The target is dynactin subunit 5 from Dothideomycetes, with the sequence: MSRPAARKAAPKGEYIETDSGNKVSRRSAITGTANITLGGRTVIMADVQLRGDLHPTRSAPSQSGKDVTPTSISIGRCTVISQGSVIKPPSRISRGQVHYYPMKIGDNVFVGPNSTIQAISISSHVHVGNNCTIGPFVIIKENVKILPHTVVPANMVIASGSVIGGRPARVVGDVGEGWGVSGGGGGGLGVGGGGEEKWVEGGDLRELVRSIR

The starting design is a minibinder of 93 residues: SLDGYTILDAELWDAVSADGEPIKLARLLVQDADGNQEQLILIFDPDTHEIVAHFFDGEVPFDESDVEFFEQDGDFFVDLNGEEDNIVNLDAQ

This is the structural model for those sequences.
């Protein structure tokens, strides 16, 4: 049972900053950190769960003469995982045993609040809206927008340039030439709208990352 | 190129594209000449055998031409690099 803070000390900042510029909220729930790789300038917001403890069990650990713990979760550069979201490796039951598979999230990916991600792969410049469920072994290619409240069922492949929505998810459009470009619509002002920061959905998220404190 | 890689394990699963078309997912555990093991996921069309998507967690560039799917006697097979020792029956797992 945890206790409330006994007294106020000098405030620590919200984020722990790594040598490569990642910002990890002190209120995040990260397990199995030895199995997690962050690519740099990546933000893990409050109440995010990264389940790196769910590591591969199939054939990988017995090679090379030493125990090798393969990466369970790999997250690229300039990626933002918004508050309350859950990043969890996909699994299957095979021969009576549960097997977890390593998952990768690419560069410049935005995951909106309260979304659950069990994808095997999310490529770069993907925007996942708030309150989405991305099922096990989903593959999301580059330059994809997932609309808020979308449920992507297991084993679905989402082609580059798609706009995906619905429950269950379907292609509802294409992102178009303006994806990731300032003034291309759907941009950074959609994450709250205010302030001086400039970023766009599907674009380079460095400025968004810099602004998060 | 995946020159020098071997297939240690293979799994085949049913999958679906976002357009609802049936596709197959082949998950390969591959090993390089130094013993490093890496995951290669290939999504392919079961009728044409074309690769429609891939995920490779290794650092070596992957080219889809490194892999060929084919059918023989009702089973799906995968061939890595055209090497006879790298042909695996995906339905025998």
């Amino acid at each position: 049972m945890s206790r409330p803070a006994a007294r106020k000390a000098a405030p620590k900042g919200e984020y722990i900053e790594t040598d490569s510029g990642n910002k990890v909220s002190r209120r995040s729930a990260i397990t199995g950190t030895a199995n997690i790789t962050l690519g740099g300038r990546t933000v893990i917001m409050a109440d995010v769960q990264l389940r790196g403890d769910l590591h591969p069990t199939r054939s990988a650990p017995s090679q090379s003469g030493k125990d090798v713990t393969p990466t369970s979760i790999s997250i690229g550069r300039c990626t933002v995982i918004s508050q309350g979201s859950v990043i969890k490796p996909p699994s299957r039951i095979s021969r009576g045993q549960v097997h977890y598979y390593p998952m990768k999230i690419g560069d410049n990916v935005f995951v909106g609040p309260n979304s659950t991600i069990q994808a095997i792969s999310i490529s770069s410049h993907v925007h996942v809206g708030n309150n989405c469920t991305i099922g096990p072994f989903v593959i999301i290619k580059e330059n994809v927008k997932i609309l808020p409240h979308t449920v992507v069922p297991a084993n679905m492949v989402i082609a580059s340039g798609s706009v995906i929505g619905g429950r269950p998810a379907r292609v509802v459009g294409d992102v178009g030439e303006g994806w990731g470009v300032s003034g291309g619509g759907g941009g950074g002002l959609g994450v709250g709208g205010g302030g001086e920061e400039k970023w766009v959905e599907g674009g380079d998220l460095r400025e968004l990352v810099r602004s998060i404190r | 190129s995946l020159d020098g890689y071997t297939i240690l394990d293979a799994e085949l699963w049913d999958a679906v594209s976002a357009d609802g078309e049936p596709i197959k997912l082949a998950r390969l555990l591959v090993q390089d000449a130094d013993g490093n093991q890496e995951q290669l996921i290939l999504i392919f069309d079961p009728d044409t055998h074309e690769i429609v998507a891939h995920f490779f967690d290794g650092e070596v560039p992957f080219d889809e031409s490194d892999v060929e799917f084919f059918e023989q006697d009702g089973d799906f097979f995968v061939d890595l690099n055209g090497e006879e020792d790298n042909i695996v029956n995906l339905d025998a797992q």

All structures and binding outcomes described here are computed predictions, not experimental measurements.

The first round applies D9Y/W13L/A15N/V16Y to the starting binder, and the combination is predicted to be harmful. All four positions lie on the binder's first strand, where D9 grazes target S59, W13 rests against target R92, Y101 and F137, and A15 lies against target N155. Binder V16 pairs its backbone with target N155 and V157 and contacts M156. The variant cannot be placed reliably on the target, so loss of the tryptophan ring and crowding of the paired backbones are only possible causes. The starting design remains the incumbent.

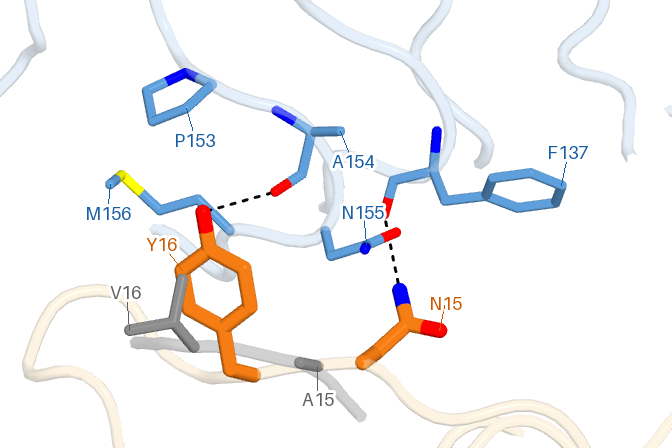
Binder mutations V16Y and A15N near target F137, P153, A154, N155 and M156, with old side chains in gray, new ones in orange and target residues in blue. In every panel, a dashed line is a polar contact in that particular model; only those that persist from model to model count as bonds in the text.

Round two, L25K/Q37S, is strongly disfavored by the calculation. In the incumbent, L25 on the second strand only brushes target F137, and Q37 on the third does the same to target A60. The variant has no dependable bound structure. A lysine may be costly beside the nonpolar ring of F137, although its effect cannot be separated from that of the serine.

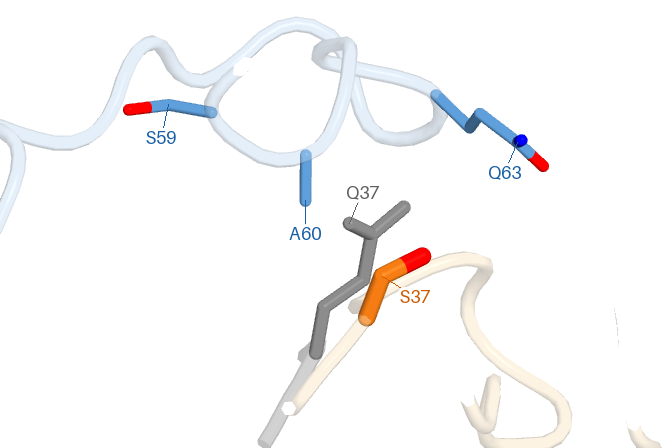
Binder mutation Q37S with target S59, A60 and Q63.

Round three makes the single mutation V16A, which is predicted to be harmless but brings no gain and is not kept. Alanine retains the backbone hydrogen bonds to target N155 and V157 while giving up the contact with M156. Elsewhere, binder Q39 loses its hold on target P102. The backbone pairing, which does not require valine, appears to be the more important contribution of position 16.

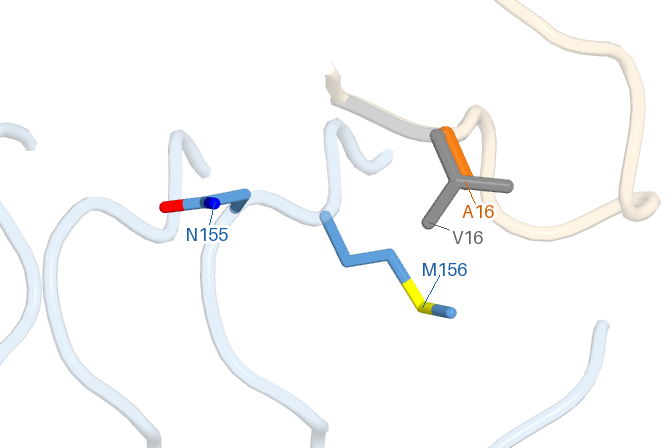
Binder mutation V16A beside target N155 and M156.

In round four, Q31N leaves the design about as likely to bind, by the model, and the incumbent stands. This second-strand glutamine only just reaches target Q63, and the shorter asparagine makes no lasting contact. So marginal an interaction seems to be dispensable.

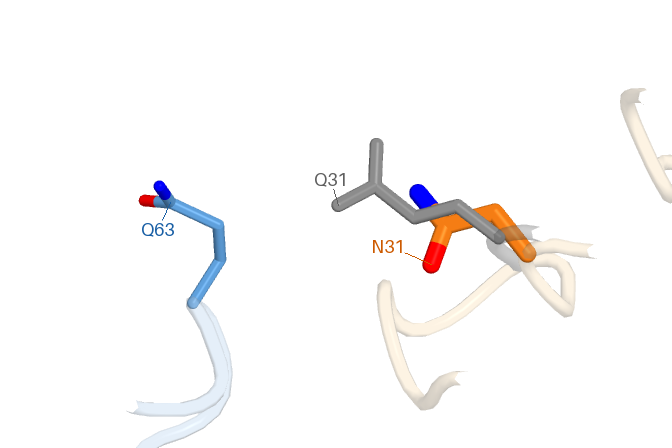
Binder mutation Q31N and target Q63.

Round five combines E11V/L25Q and is disfavored by the calculation. Binder E11, on the first strand, lies against target Y101 and hydrogen-bonds to it, while binder L25 sits at the edge of target F137. No reliable pose emerges for the variant. A valine side chain cannot supply that hydrogen bond, and glutamine again puts a polar group at position 25, so either mutation could be responsible.

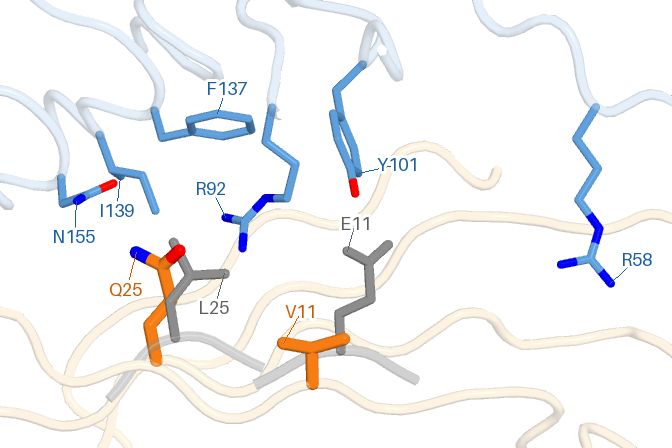
Binder mutations E11V and L25Q among target R58, R92, Y101, F137, I139 and N155.

Round six, D14N/I23V/Q37M/F55Y, gives a design that is less likely to bind, by the model. In the incumbent, D14 has a backbone hydrogen bond with target N155, I23 contacts target V157, Q37 skims target A60, and F55 on the fourth strand lies against target K104 and S121. The variant's placement is too uncertain to show which contacts survive. Shortening residue 23 or adding a hydroxyl at 55 might impair packing, but neither is tested alone.

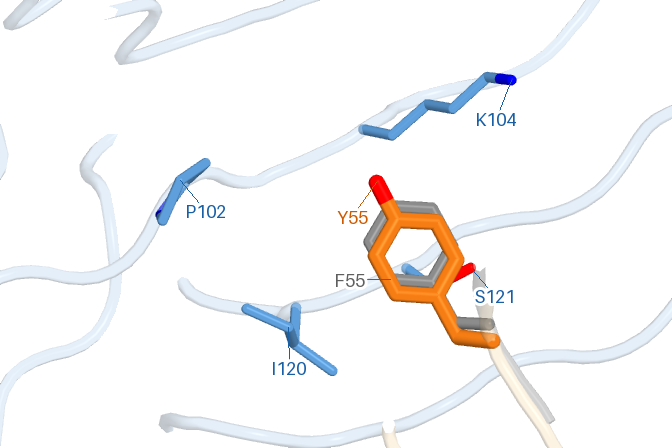
Binder mutation F55Y with target P102, K104, I120 and S121.

Round seven tests D9Q, which the calculation neither favors nor disfavors, and it is not carried forward. The binder's aspartate has only a glancing contact with target S59, and the glutamine finds no stable partner. In this background the negative charge appears to contribute little.

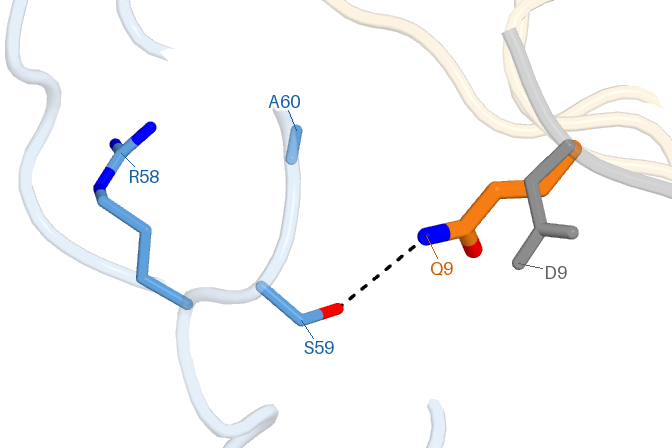
Binder mutation D9Q near target R58, S59 and A60.

The eighth round introduces W13Y/R27K and is predicted to be very harmful. Binder W13 and R27, on neighboring strands, both contact target Y101, and W13 also reaches target R92 and F137. The variant yields no trustworthy complex. Both mutations preserve chemical class, which suggests that the broad, flat shape of the indole, the guanidinium or both matters on this patch.

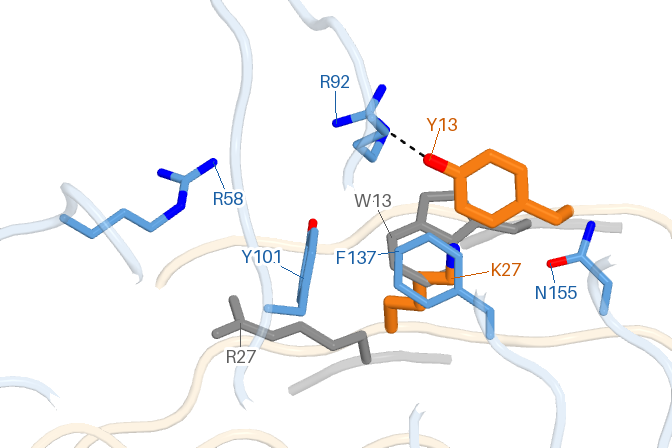
Binder mutations W13Y and R27K with target R58, R92, Y101, F137 and N155.

Round nine makes the mutation I23L, and the design becomes much more likely to bind, by the model. This second-strand residue contacts target V157 both before and after, while binder V52 gains a backbone hydrogen bond with target K141. Leucine has the same size as isoleucine but branches farther from the backbone, which may let the sheet settle more comfortably against the target. The gain belongs to this mutation alone, though the contacts hardly explain its size. The variant becomes the incumbent.

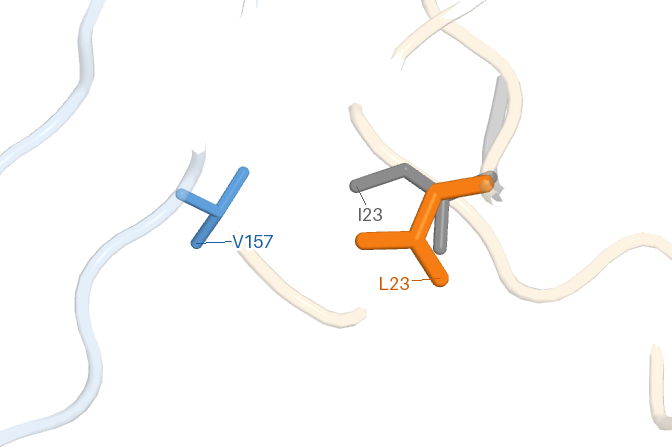
Binder mutation I23L beside target V157.

In round ten, L25M/Q39F is predicted to be helpful. Where binder L25 only brushes target F137, the longer, flexible methionine lies against both F137 and N155. On the third strand, Q39 makes only light contact with target Y101 and P102 in the incumbent, whereas phenylalanine engages both and adds P56. Aromatic rings generally sit well against proline and tyrosine, so improved nonpolar packing is plausible at both sites.

The surrounding contacts also rearrange. Binder D9 and E11 form salt bridges with target R92, binder W13 withdraws from R92 and F137, and binder F55 leaves target S121. The credit cannot be divided between the mutations, and both pass into the new incumbent.

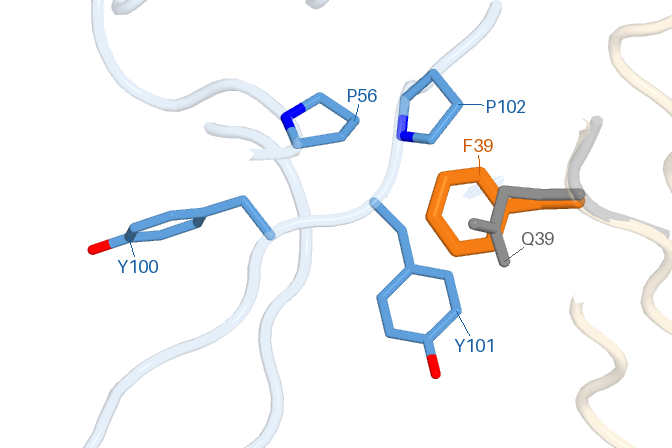
Binder mutation Q39F with target P56, Y100, Y101 and P102.

Round eleven tries Q37Y/F55L, which the calculation strongly disfavors. Binder position 37 exchanges a faint contact with target R58 for packing against A60, and position 55 moves from target P102 and I120 to I120, S121 and I139. Meanwhile, binder I41 loses target Y101 and F137, and the hydrogen bond between binder V52 and target K141 disappears. Both new side chains find partners, but apparently at the expense of the fit around them.

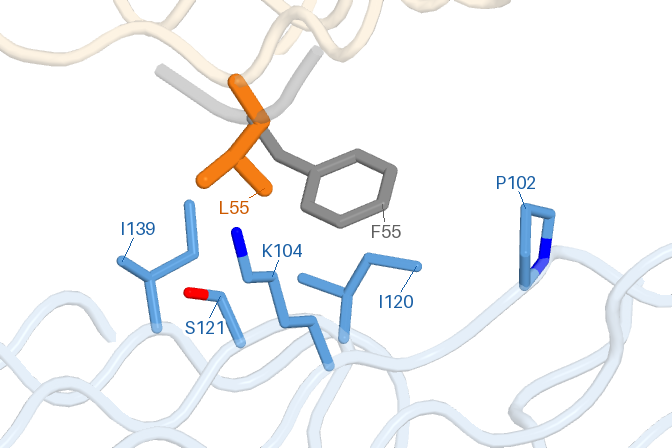
Binder mutation F55L among target P102, K104, I120, S121 and I139.

The twelfth round, D9E/D19M/D34N/I43F, is favored by the calculation. On the binder's third strand, F43 keeps the isoleucine's contacts with target I139 and V157 and extends to N155. In a binder loop, M19 settles against target V171, which aspartate scarcely reaches. Binder E9 preserves the salt bridge to target R92, and loop residue 34 stays at the fringe of target Q63.

Elsewhere, binder A53 gains contact with target V157, and binder R27 trades a hydrogen bond to target N155 for packing against R92. Fuller coverage of nonpolar surface is a reasonable explanation, although no single mutation is isolated. All four enter the incumbent.

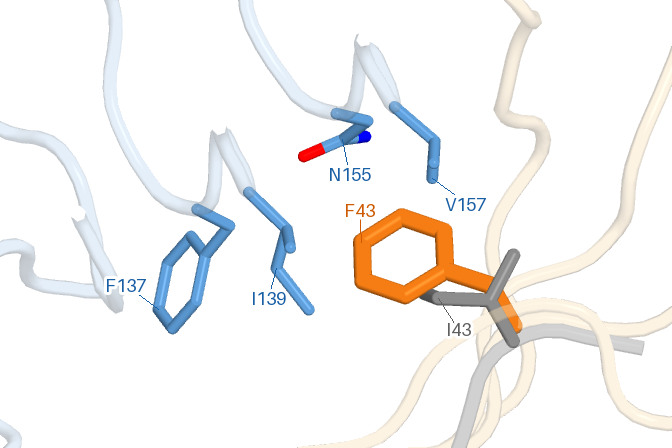
Binder mutation I43F with target F137, I139, N155 and V157.

With A15T/L29V, round thirteen yields a design less likely to bind, by the model. Binder T15 still lies against target N155 and adds a hydrogen bond to its backbone, while position 29 has no persistent target contact in either form. However, binder D14 and V16 lose their backbone hydrogen bonds with N155, and V16 parts from target M156. The branched threonine may disturb the strand pairing, though an indirect effect of L29V cannot be excluded.

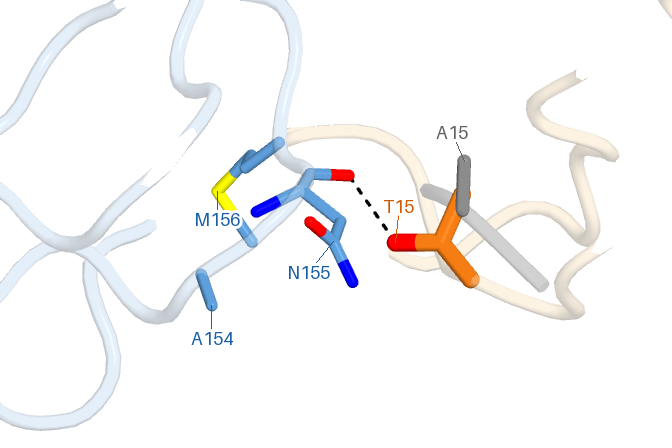
Binder mutation A15T beside target A154, N155 and M156.

Round fourteen, E9K/F43Y, is predicted to be harmless, with no advantage that would displace the incumbent. Binder K9 loses the salt bridge to target R92. Binder Y43 keeps target I139 and V157, no longer contacts N155, and hydrogen-bonds to the backbone of F137. Target R58 also gains a contact with binder F39 and a salt bridge with binder D57. Either the bridge from position 9 matters little, or the new interactions offset its loss.

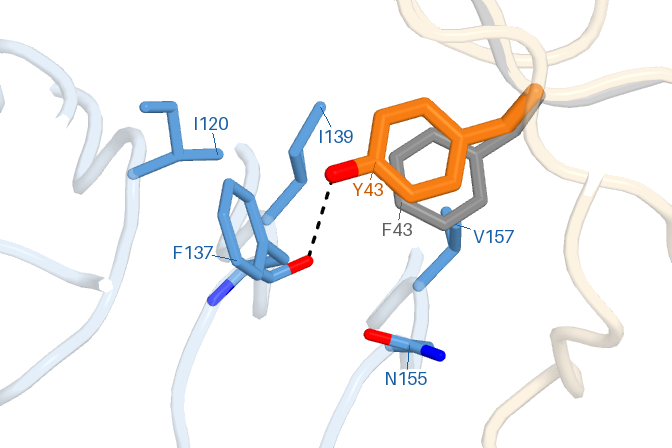
Binder mutation F43Y with target I120, F137, I139, N155 and V157.

Round fifteen applies D14S/F43H/A53L/F55M and is predicted to be severely harmful. Binder S14 loses the backbone hydrogen bond with target N155, and H43 retains only target I139. On the fourth strand, L53 and M55 make no stable contacts, whereas A53 meets target I139 and V157 and F55 meets target P102 and I120.

The whole binder shifts: its W13 returns to target R92 and F137, its M25 slides from target F137 and N155 to I139, and its E9 loses the salt bridge. A more polar ring at 43, extra bulk at 53 and removal of the ring at 55 could each unsettle the packing. The incumbent is unchanged.

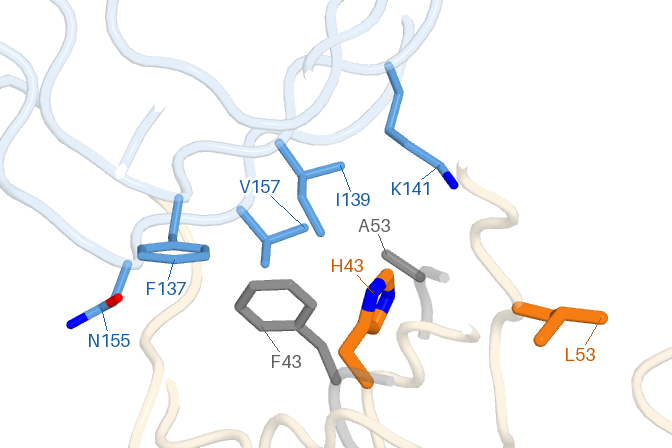
Binder mutations F43H and A53L among target F137, I139, K141, N155 and V157.

The best design overall is therefore that of round twelve, which carries D9E/D19M/I23L/L25M/D34N/Q39F/I43F. It is far more likely to bind than the start, by the model, and its interface is predicted with confidence. Its sequence is: SLDGYTILEAELWDAVSAMGEPLKMARLLVQDANGNQEFLILFFDPDTHEIVAHFFDGEVPFDESDVEFFEQDGDFFVDLNGEEDNIVNLDAQ

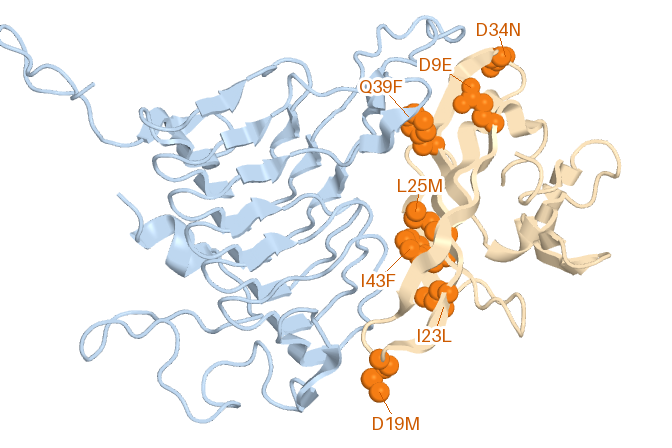
The final complex, with the target in pale blue, the binder in pale orange and side chains that differ from the start as orange spheres.

The predictions favor a binder that joins backbone pairing to a closely fitted nonpolar face. Binder D14, V16 and A18 make backbone hydrogen bonds along target N155, V157 and V171, with a small alanine at position 15. Around target F137, I139 and V157, the preferred binder has leucine at 23, the only gain traced to a single mutation, along with methionine at 25, phenylalanine or possibly tyrosine at 43, and alanine at 53. Phenylalanines at binder positions 39 and 55 cover target P56, Y101, P102 and I120, and methionine at 19 reaches target V171. Acidic residues at binder positions 9 and 11 complement target R92, although the charge at 9 appears replaceable.

The evidence on what to avoid comes from combined mutations and is less certain for any one position. The calculation disfavors binders with lysine or glutamine at 25, larger residues at 15 or 53, histidine at 43, or the tested replacements for W13 and F55. More generally, it favors added contact with this target when the backbone hydrogen bonds remain intact.